# Fitting a minibinder to a HEPN domain-containing protein

This site on a cyanobacterial HEPN domain-containing protein mixes oily side chains with arginines, lysines and glutamates. A binder has to cover the nonpolar patches while compensating nearby charges for the water they lose.

The target sequence is: MTPEQQRLLEKAERSLQAAEELNQKGFAEFAASRGYYAMFYIATAFLEGEGLAYSKHSAVIAAFGERFARPQRVPREFHRYLIDAERTRLRGDYNTDPNITQADADQIIQRTIEILNFAKANIDSLSP

The starting minibinder, 81 residues long, is: SEREELQRRLNRIVKKFLEFMEKLRKHIRERKAANPPPPGISEDDEDYYAEYYDDGAEEFDQEFEREFDVDELGEILRRLN

Here is the predicted structure of the unmutated complex.
């Protein structure tokens, strides 16, 4: 694991921990955002192992799907998890209360736990 | 009190986050309005509009993340438990 991969996974873990606490305190929208960023950092860590870096969220998501999920180097559903989390993060009615629920955030949190555990166990075997 | 100060700090961080998300969503909404979907695709179809997350949206994210301290937030949350 490169130093940058390690920093990204550590930041993902801290973001996940914040998401869990935020959701317990009723800040579901913030929790969903932190869970999405945890997944984003993990995807970035996988791409870093390929020598790839992108400035845009959409490029990271697309490259993760193409280079890791499509060839089943990671479970294919992980690409869906990341897409769903970004979709949830960006959803909301700015004129009313956010429509992101504690259950929505919890789903993102549980999926993030799954991806993070996979990454900790497997990311070194996937680096060139 | 210490708890009241921690709650004020948490509220400030949450307020900054909500302000950021409002700006981000407004930006994306304006992009979608300028580029209406083809017939048969809903204007709130996030799969179709994923590519509308552009450099402007990315700049909002970078600005918030640069000033956001997840370790500070975590400490506040732990001490409020």

All structures and outcomes here are computed rather than measured, with shifts in binding reflecting how a structure prediction model rates each variant's interface. Each mutant is compared with the parent sequence, meaning the best design so far, and its changes carry forward only where stated. Changed residues belong to the binder, and the partners they touch belong to the target.

## L77K

L77, in helix 4, rests against the target's E21, L22 and K25. Lysine here sharply reduces predicted binding, and the mutant cannot be placed reliably. A positive charge probably suits neither the oily L22 nor the positive K25.

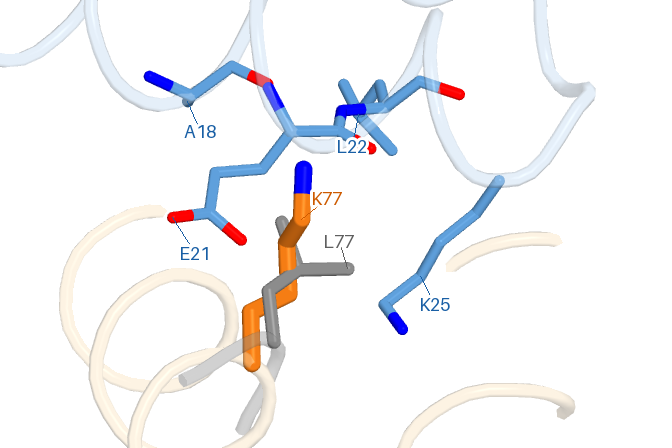
L77K on the parent's pose, with the old side chain gray, the new one orange, and target A18, E21, L22 and K25 blue. Dashes in these pictures mark polar contacts in a single prediction; the text counts only contacts that most of the models share.

## L73A

One helical turn away, L73 touches target L22 and F30. With alanine, predicted binding is greatly reduced. A73 has no stable partner, the pose shifts, and binder I13 and V14 leave F30, suggesting that leucine's bulk supports a shared hydrophobic cluster.

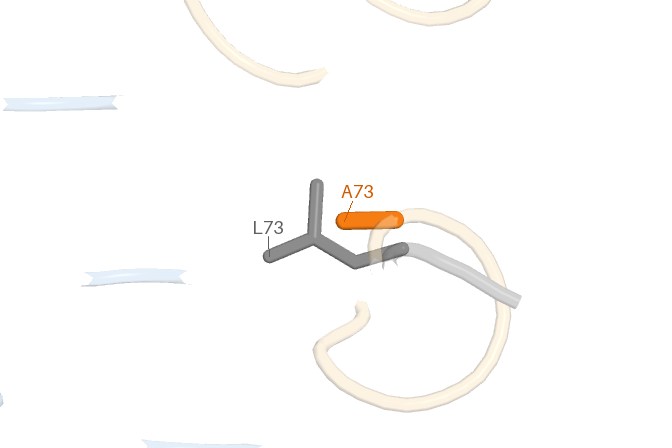
L73A, with the old binder laid onto the new pose and no target residue near enough to draw.

## F17W, E58R and D71E

F17 lies against target E29, F30 and S33, E58 against S55, K56 and H57, and D71 pairs with R14. Changing all three strongly reduces predicted binding and leaves the pose uncertain. Tryptophan may crowd its site, or arginine may repel K56, but the effects cannot be separated.

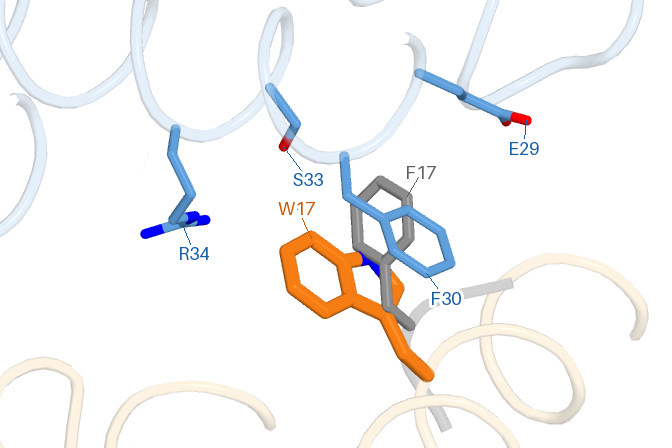
F17W beside target E29, F30, S33 and R34.

## R25K and L73H

R25, in helix 1, forms a salt bridge with target E29 and hydrogen bonds to the backbone of R89 and R91, while L73 covers L22 and F30. Predicted binding falls steeply, with no dependable pose. Lysine probably cannot reproduce arginine's branched hydrogen bonding, and histidine may be too polar for its patch.

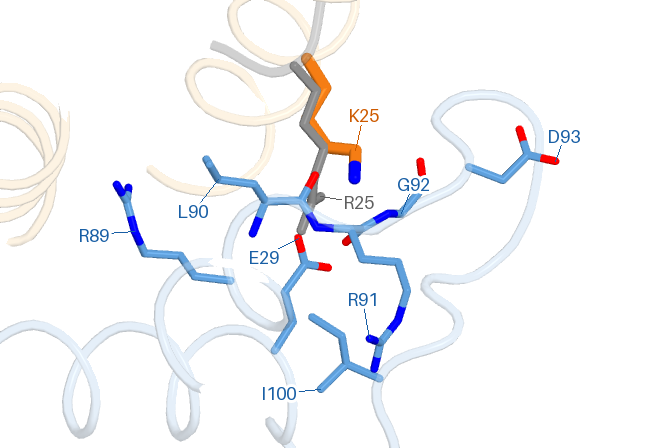
R25K on the parent's pose, near target E29, R89, L90 and R91.

## F64Y and N81Q

F64, in helix 3, touches target F30, and the terminal N81 hydrogen bonds to E21. Predicted binding is improved, and this mutant becomes the parent sequence.

Y64 hydrogen bonds to target S33 and R34 and lies against R34 and Y37, while Q81 keeps the bond to E21. Tyrosine's hydroxyl plausibly suits this partly polar surface, though either change could contribute.

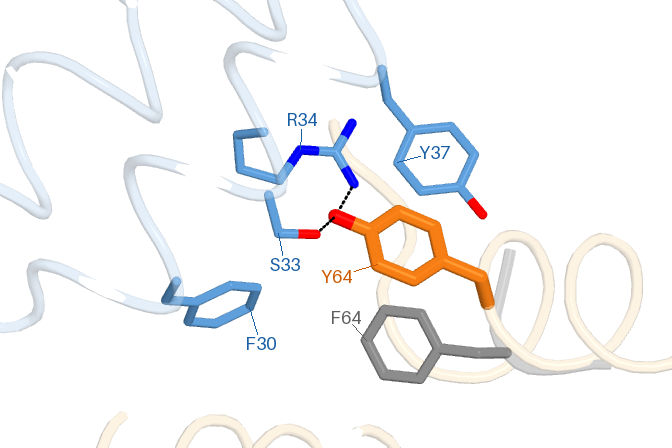
F64Y among target F30, S33, R34 and Y37.

## V14F and Y49W

V14, in helix 1, meets target F27 and F30, and Y49, in helix 2, meets R87 and L90. Enlarging both greatly reduces predicted binding. No convincing pose emerges, perhaps because one or both rings lack room.

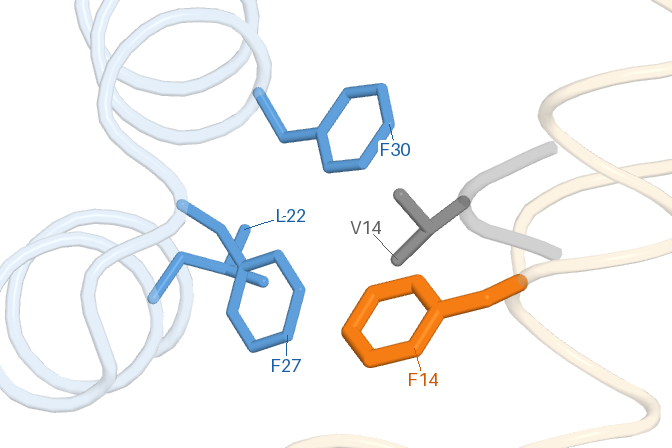
V14F beside target L22, F27 and F30.

## D71Q

D71, in helix 4, forms a salt bridge with target R14. Glutamine improves predicted binding and joins the parent sequence. Q71 only grazes R14, while binder E22 and K26 now reach target Y94. These contacts do not clearly explain the gain.

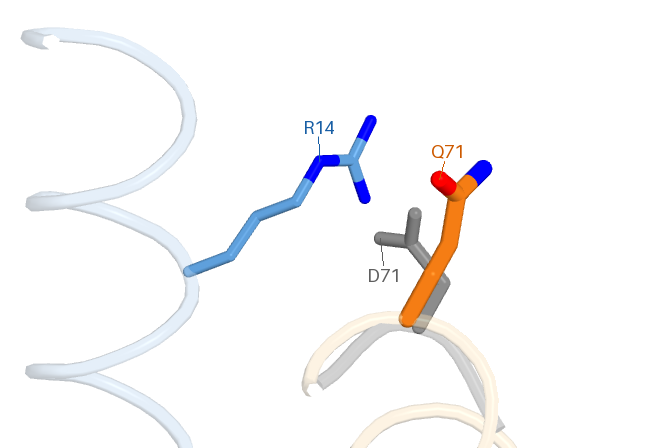
D71Q next to target R14.

## D61E

D61, in helix 3, hydrogen bonds to target Y37 and sits against H57. With glutamate, predicted binding is sharply reduced and the pose becomes uncertain. The charge is the same, so the extra methylene probably pushes the carboxylate out of position.

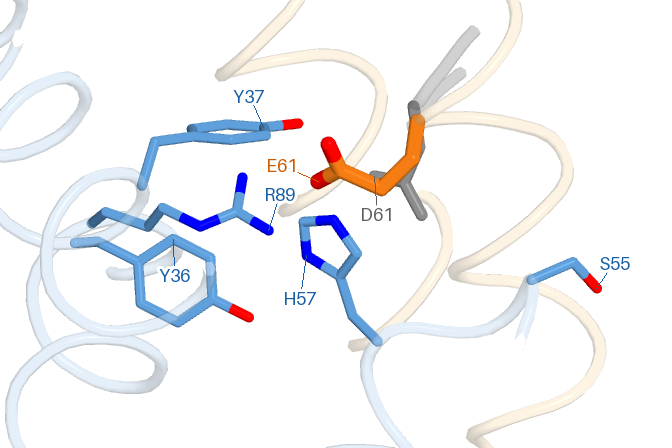
D61E on the parent's pose, near target Y37, H57 and R89.

## D45S, D61E and Q81N

Loop residue D45 skims target R80, D61 engages Y37 and H57, and Q81 bonds to E21. The combination strongly reduces predicted binding and yields no reliable pose. D61E does this alone, making it the likely cause.

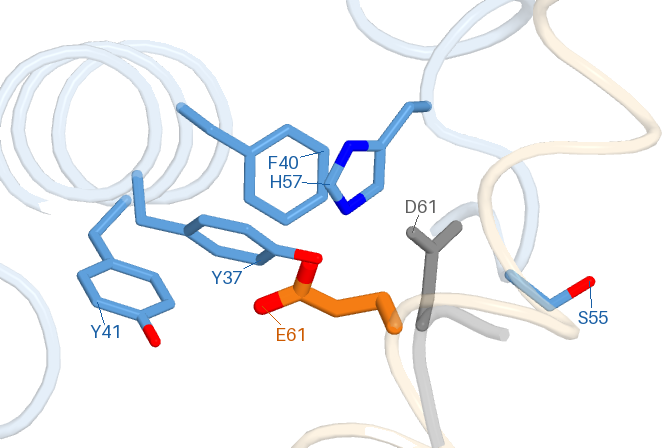
D61E on the parent's pose, with target Y37, F40, Y41, S55 and H57.

## D45S, Q71D and Q81N

D45 and Q71 lightly touch target R80 and R14, respectively, and Q81 bonds to E21. Predicted binding is improved, and all three changes enter the parent sequence.

D71 regains its salt bridge, S45 still skims R80, and N81 brushes E21 and K25. Positions 71 and 81 are back to their starting residues, which hints that serine helps, but D45S is never tested alone.

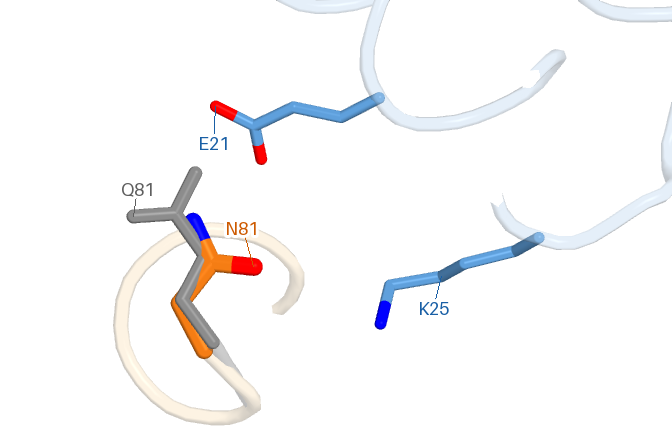
Q81N beside target E21 and K25.

## E22M, Y53R and E65L

E22 has no regular partner, loop residue Y53 touches target S58 and bonds to E86, and E65 pairs with K11 and bonds to Y41. Predicted binding is greatly reduced.

M22 grazes Y94, R53 pairs with E86 but approaches the positive R89, and L65 only brushes Y37 and Y41. Repulsion and the lost polar contacts at 65 may outweigh the new salt bridge.

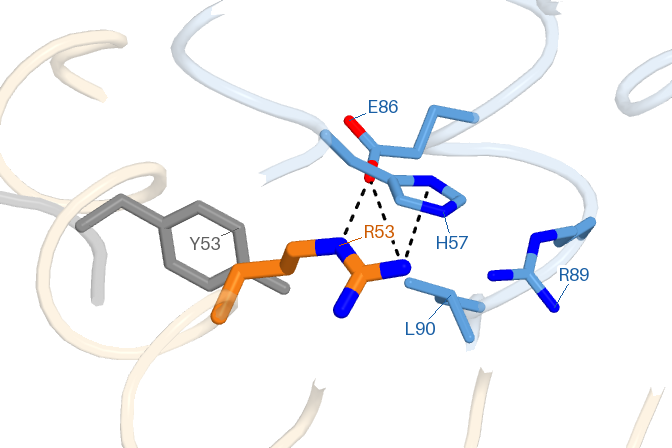
Y53R, with the old binder on the new pose, near target H57, E86, R89 and L90.

## E46D, Y64H and D71N

E46, in helix 2, pairs with target R76 and touches H79 and I83. Y64 bonds to S33 and R34, and D71 pairs with R14. Together, the changes reduce predicted binding.

D46 switches to R87, N71 holds R14 through a hydrogen bond, and H64 scarcely reaches R34. Histidine may be too short to replace tyrosine, although its effect is not isolated.

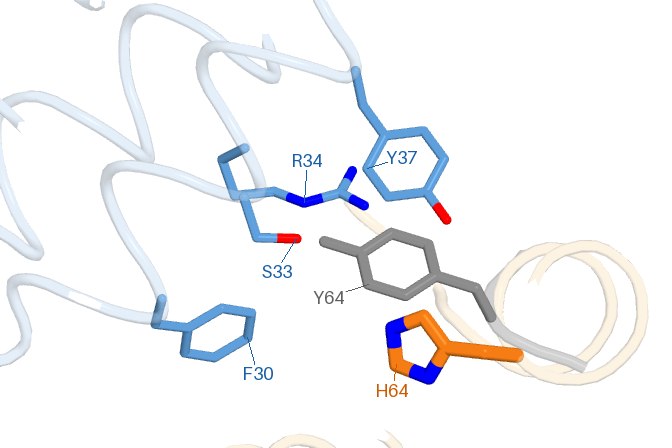
Y64H among target F30, S33, R34 and Y37.

## R25E, I28L and D55V

R25 engages target E29 and the backbone of R89 and R91, I28 touches L90, and loop residue D55 hydrogen bonds to S58. A large reduction in predicted binding follows.

L28 still meets L90, but E25 only rests against D93, and V55 has no lasting contact. Reversing the charge at 25 is a plausible cause, as is losing the bonds to S58.

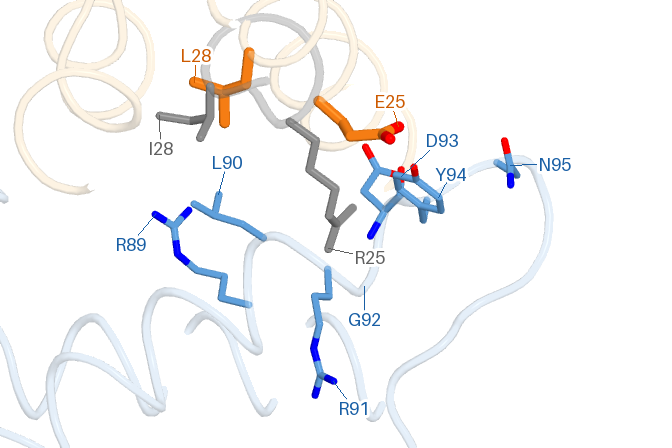
R25E and I28L beside the target stretch from R89 to N95.

## K26F

K26, in helix 1, has no consistent contact with the target. Phenylalanine strongly reduces predicted binding. F26 finds no partner either, and although binder R25 loses contact with target L90, the size of the loss is unexplained.

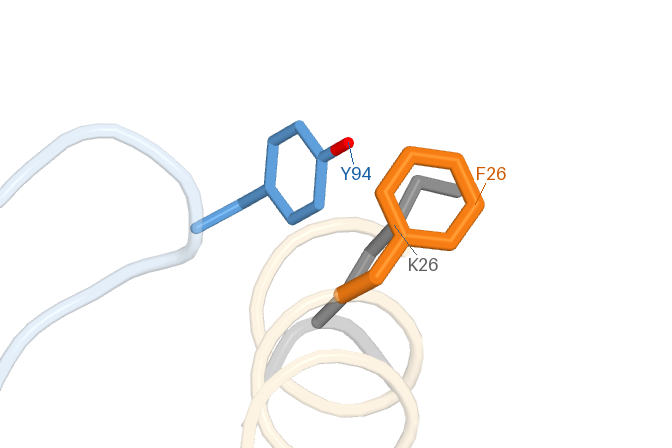
K26F near target Y94.

## D55V and L80Y

D55 bonds to target S58, and L80, in helix 4, grazes K25. Predicted binding drops sharply. Y80 settles against K25, while V55 again lacks a partner. Both mutants carrying D55V fare badly, which casts suspicion on valine without isolating it.

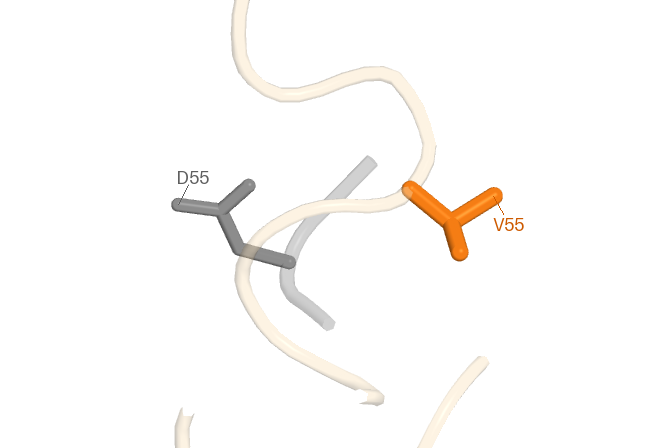
D55V, with the old binder on the new pose and no target residue within drawing distance.

## I13L

I13, in helix 1, leans on target F30. Leucine leaves predicted binding essentially unchanged, so isoleucine stays. L13 touches F30 more lightly, suggesting some freedom in side-chain shape here.

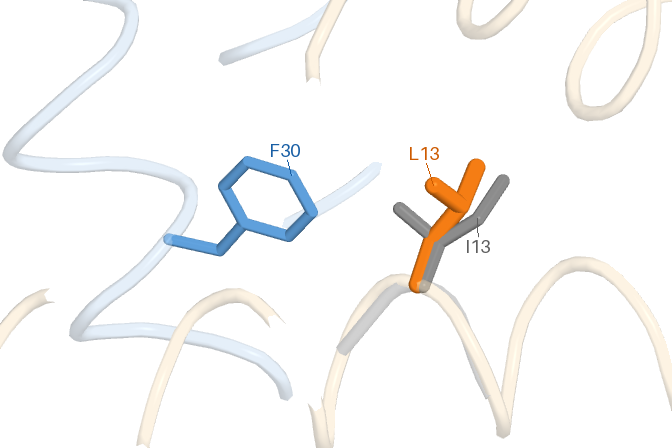
I13L next to target F30.

## E46Y, E58Y and Y64F

E46 and E58 form salt bridges with target R76 and K56, respectively, and Y64 bonds to S33 and R34. In this mutant, predicted binding is greatly reduced.

Y46 loses regular contact, Y58 bonds to the S55 backbone, and F64 just brushes F30 and R34. Losing the charge pairs and the hydroxyl at 64 could all contribute.

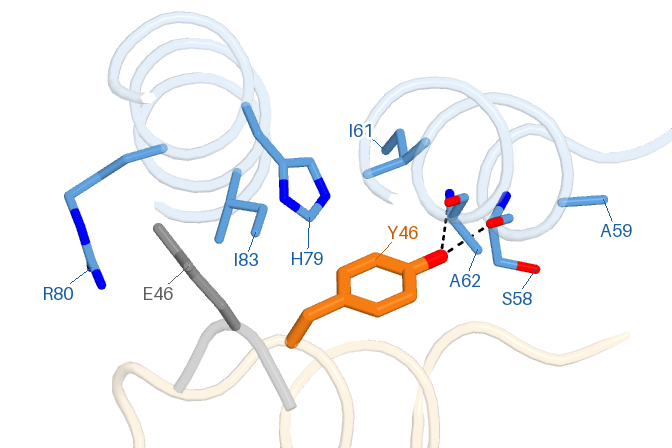
E46Y with nearby target residues including H79, R80 and I83.

## V70I

V70, in helix 4, sits among target K11, R14, S15 and R34. Predicted binding is about the same with isoleucine, and valine is kept. I70 meets the same residues, so its extra carbon appears to add little.

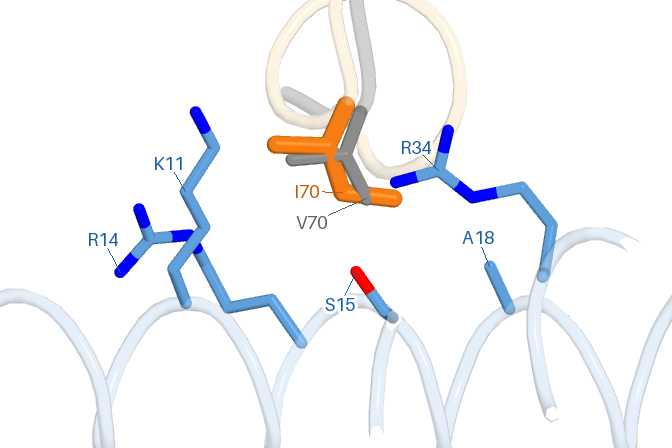
V70I among target K11, R14, S15, A18 and R34.

## D55N

D55 bonds to target S58 but lies near the similarly charged E86. With asparagine, predicted binding is effectively unchanged, and the parent sequence stands. N55 bonds to E86 instead of S58. Unlike valine, it keeps a polar contact, which may matter more here than charge.

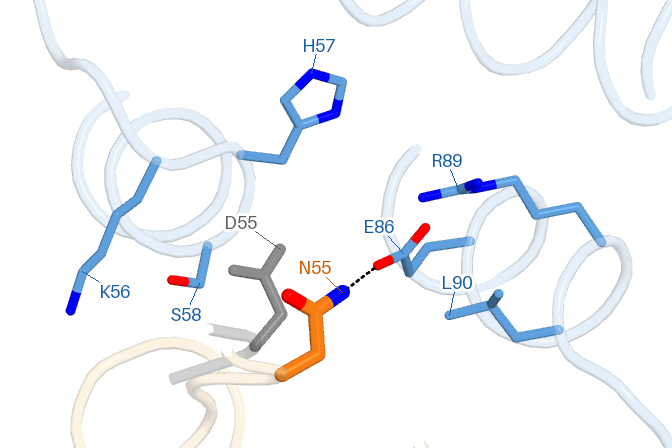
D55N near target K56, H57, S58 and E86.

## What this target wants from a binder

The best design overall is: SEREELQRRLNRIVKKFLEFMEKLRKHIRERKAANPPPPGISEDSEDYYAEYYDDGAEEFDQEYEREFDVDELGEILRRLN

It differs from the start only by D45S and F64Y, yet its predicted binding is greatly improved and its interface is modelled with confidence.

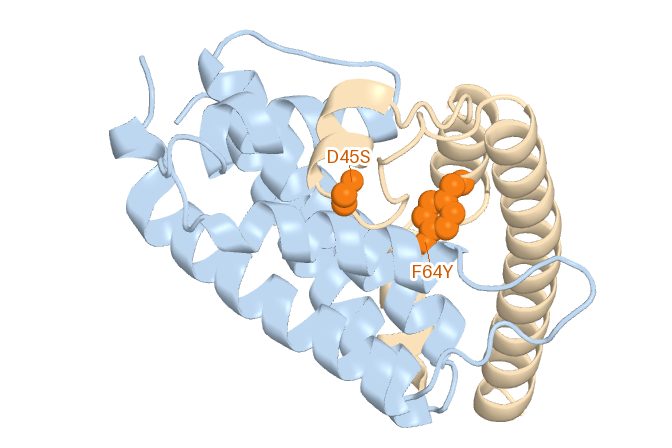
The final complex, with the target pale blue, the binder pale orange, and the side chains from D45S and F64Y as orange spheres.

The predictions favor hydrophobic cover over target L22, F27 and F30, supplied by binder I13, V14, F17, L73 and L77. The evidence is clearest for the leucines, while positions 13 and 70 accept similar aliphatic residues. Binder L24 and I28 cover another patch at target L90.

Around these patches, the predictions favor polar groups with suitable reach: arginine at 25 for target E29 and the backbone near R89, aspartate at 61 for Y37, and tyrosine at 64 for S33 and R34. Binder acids at 46, 58 and 65 meet target R76, K56 and K11, and position 55 appears to prefer a hydrogen-bonding side chain. Apart from D61, these preferences rest mostly on combined changes. The salt bridge from binder D71 appears dispensable.

The modelled results argue against a positive charge at 77, a small residue at 73, a longer acid at 61 and phenylalanine at 26. Less directly, they also discourage replacing the binder's R25, putting valine at 55 or adding bulk at 14, 17 and 49.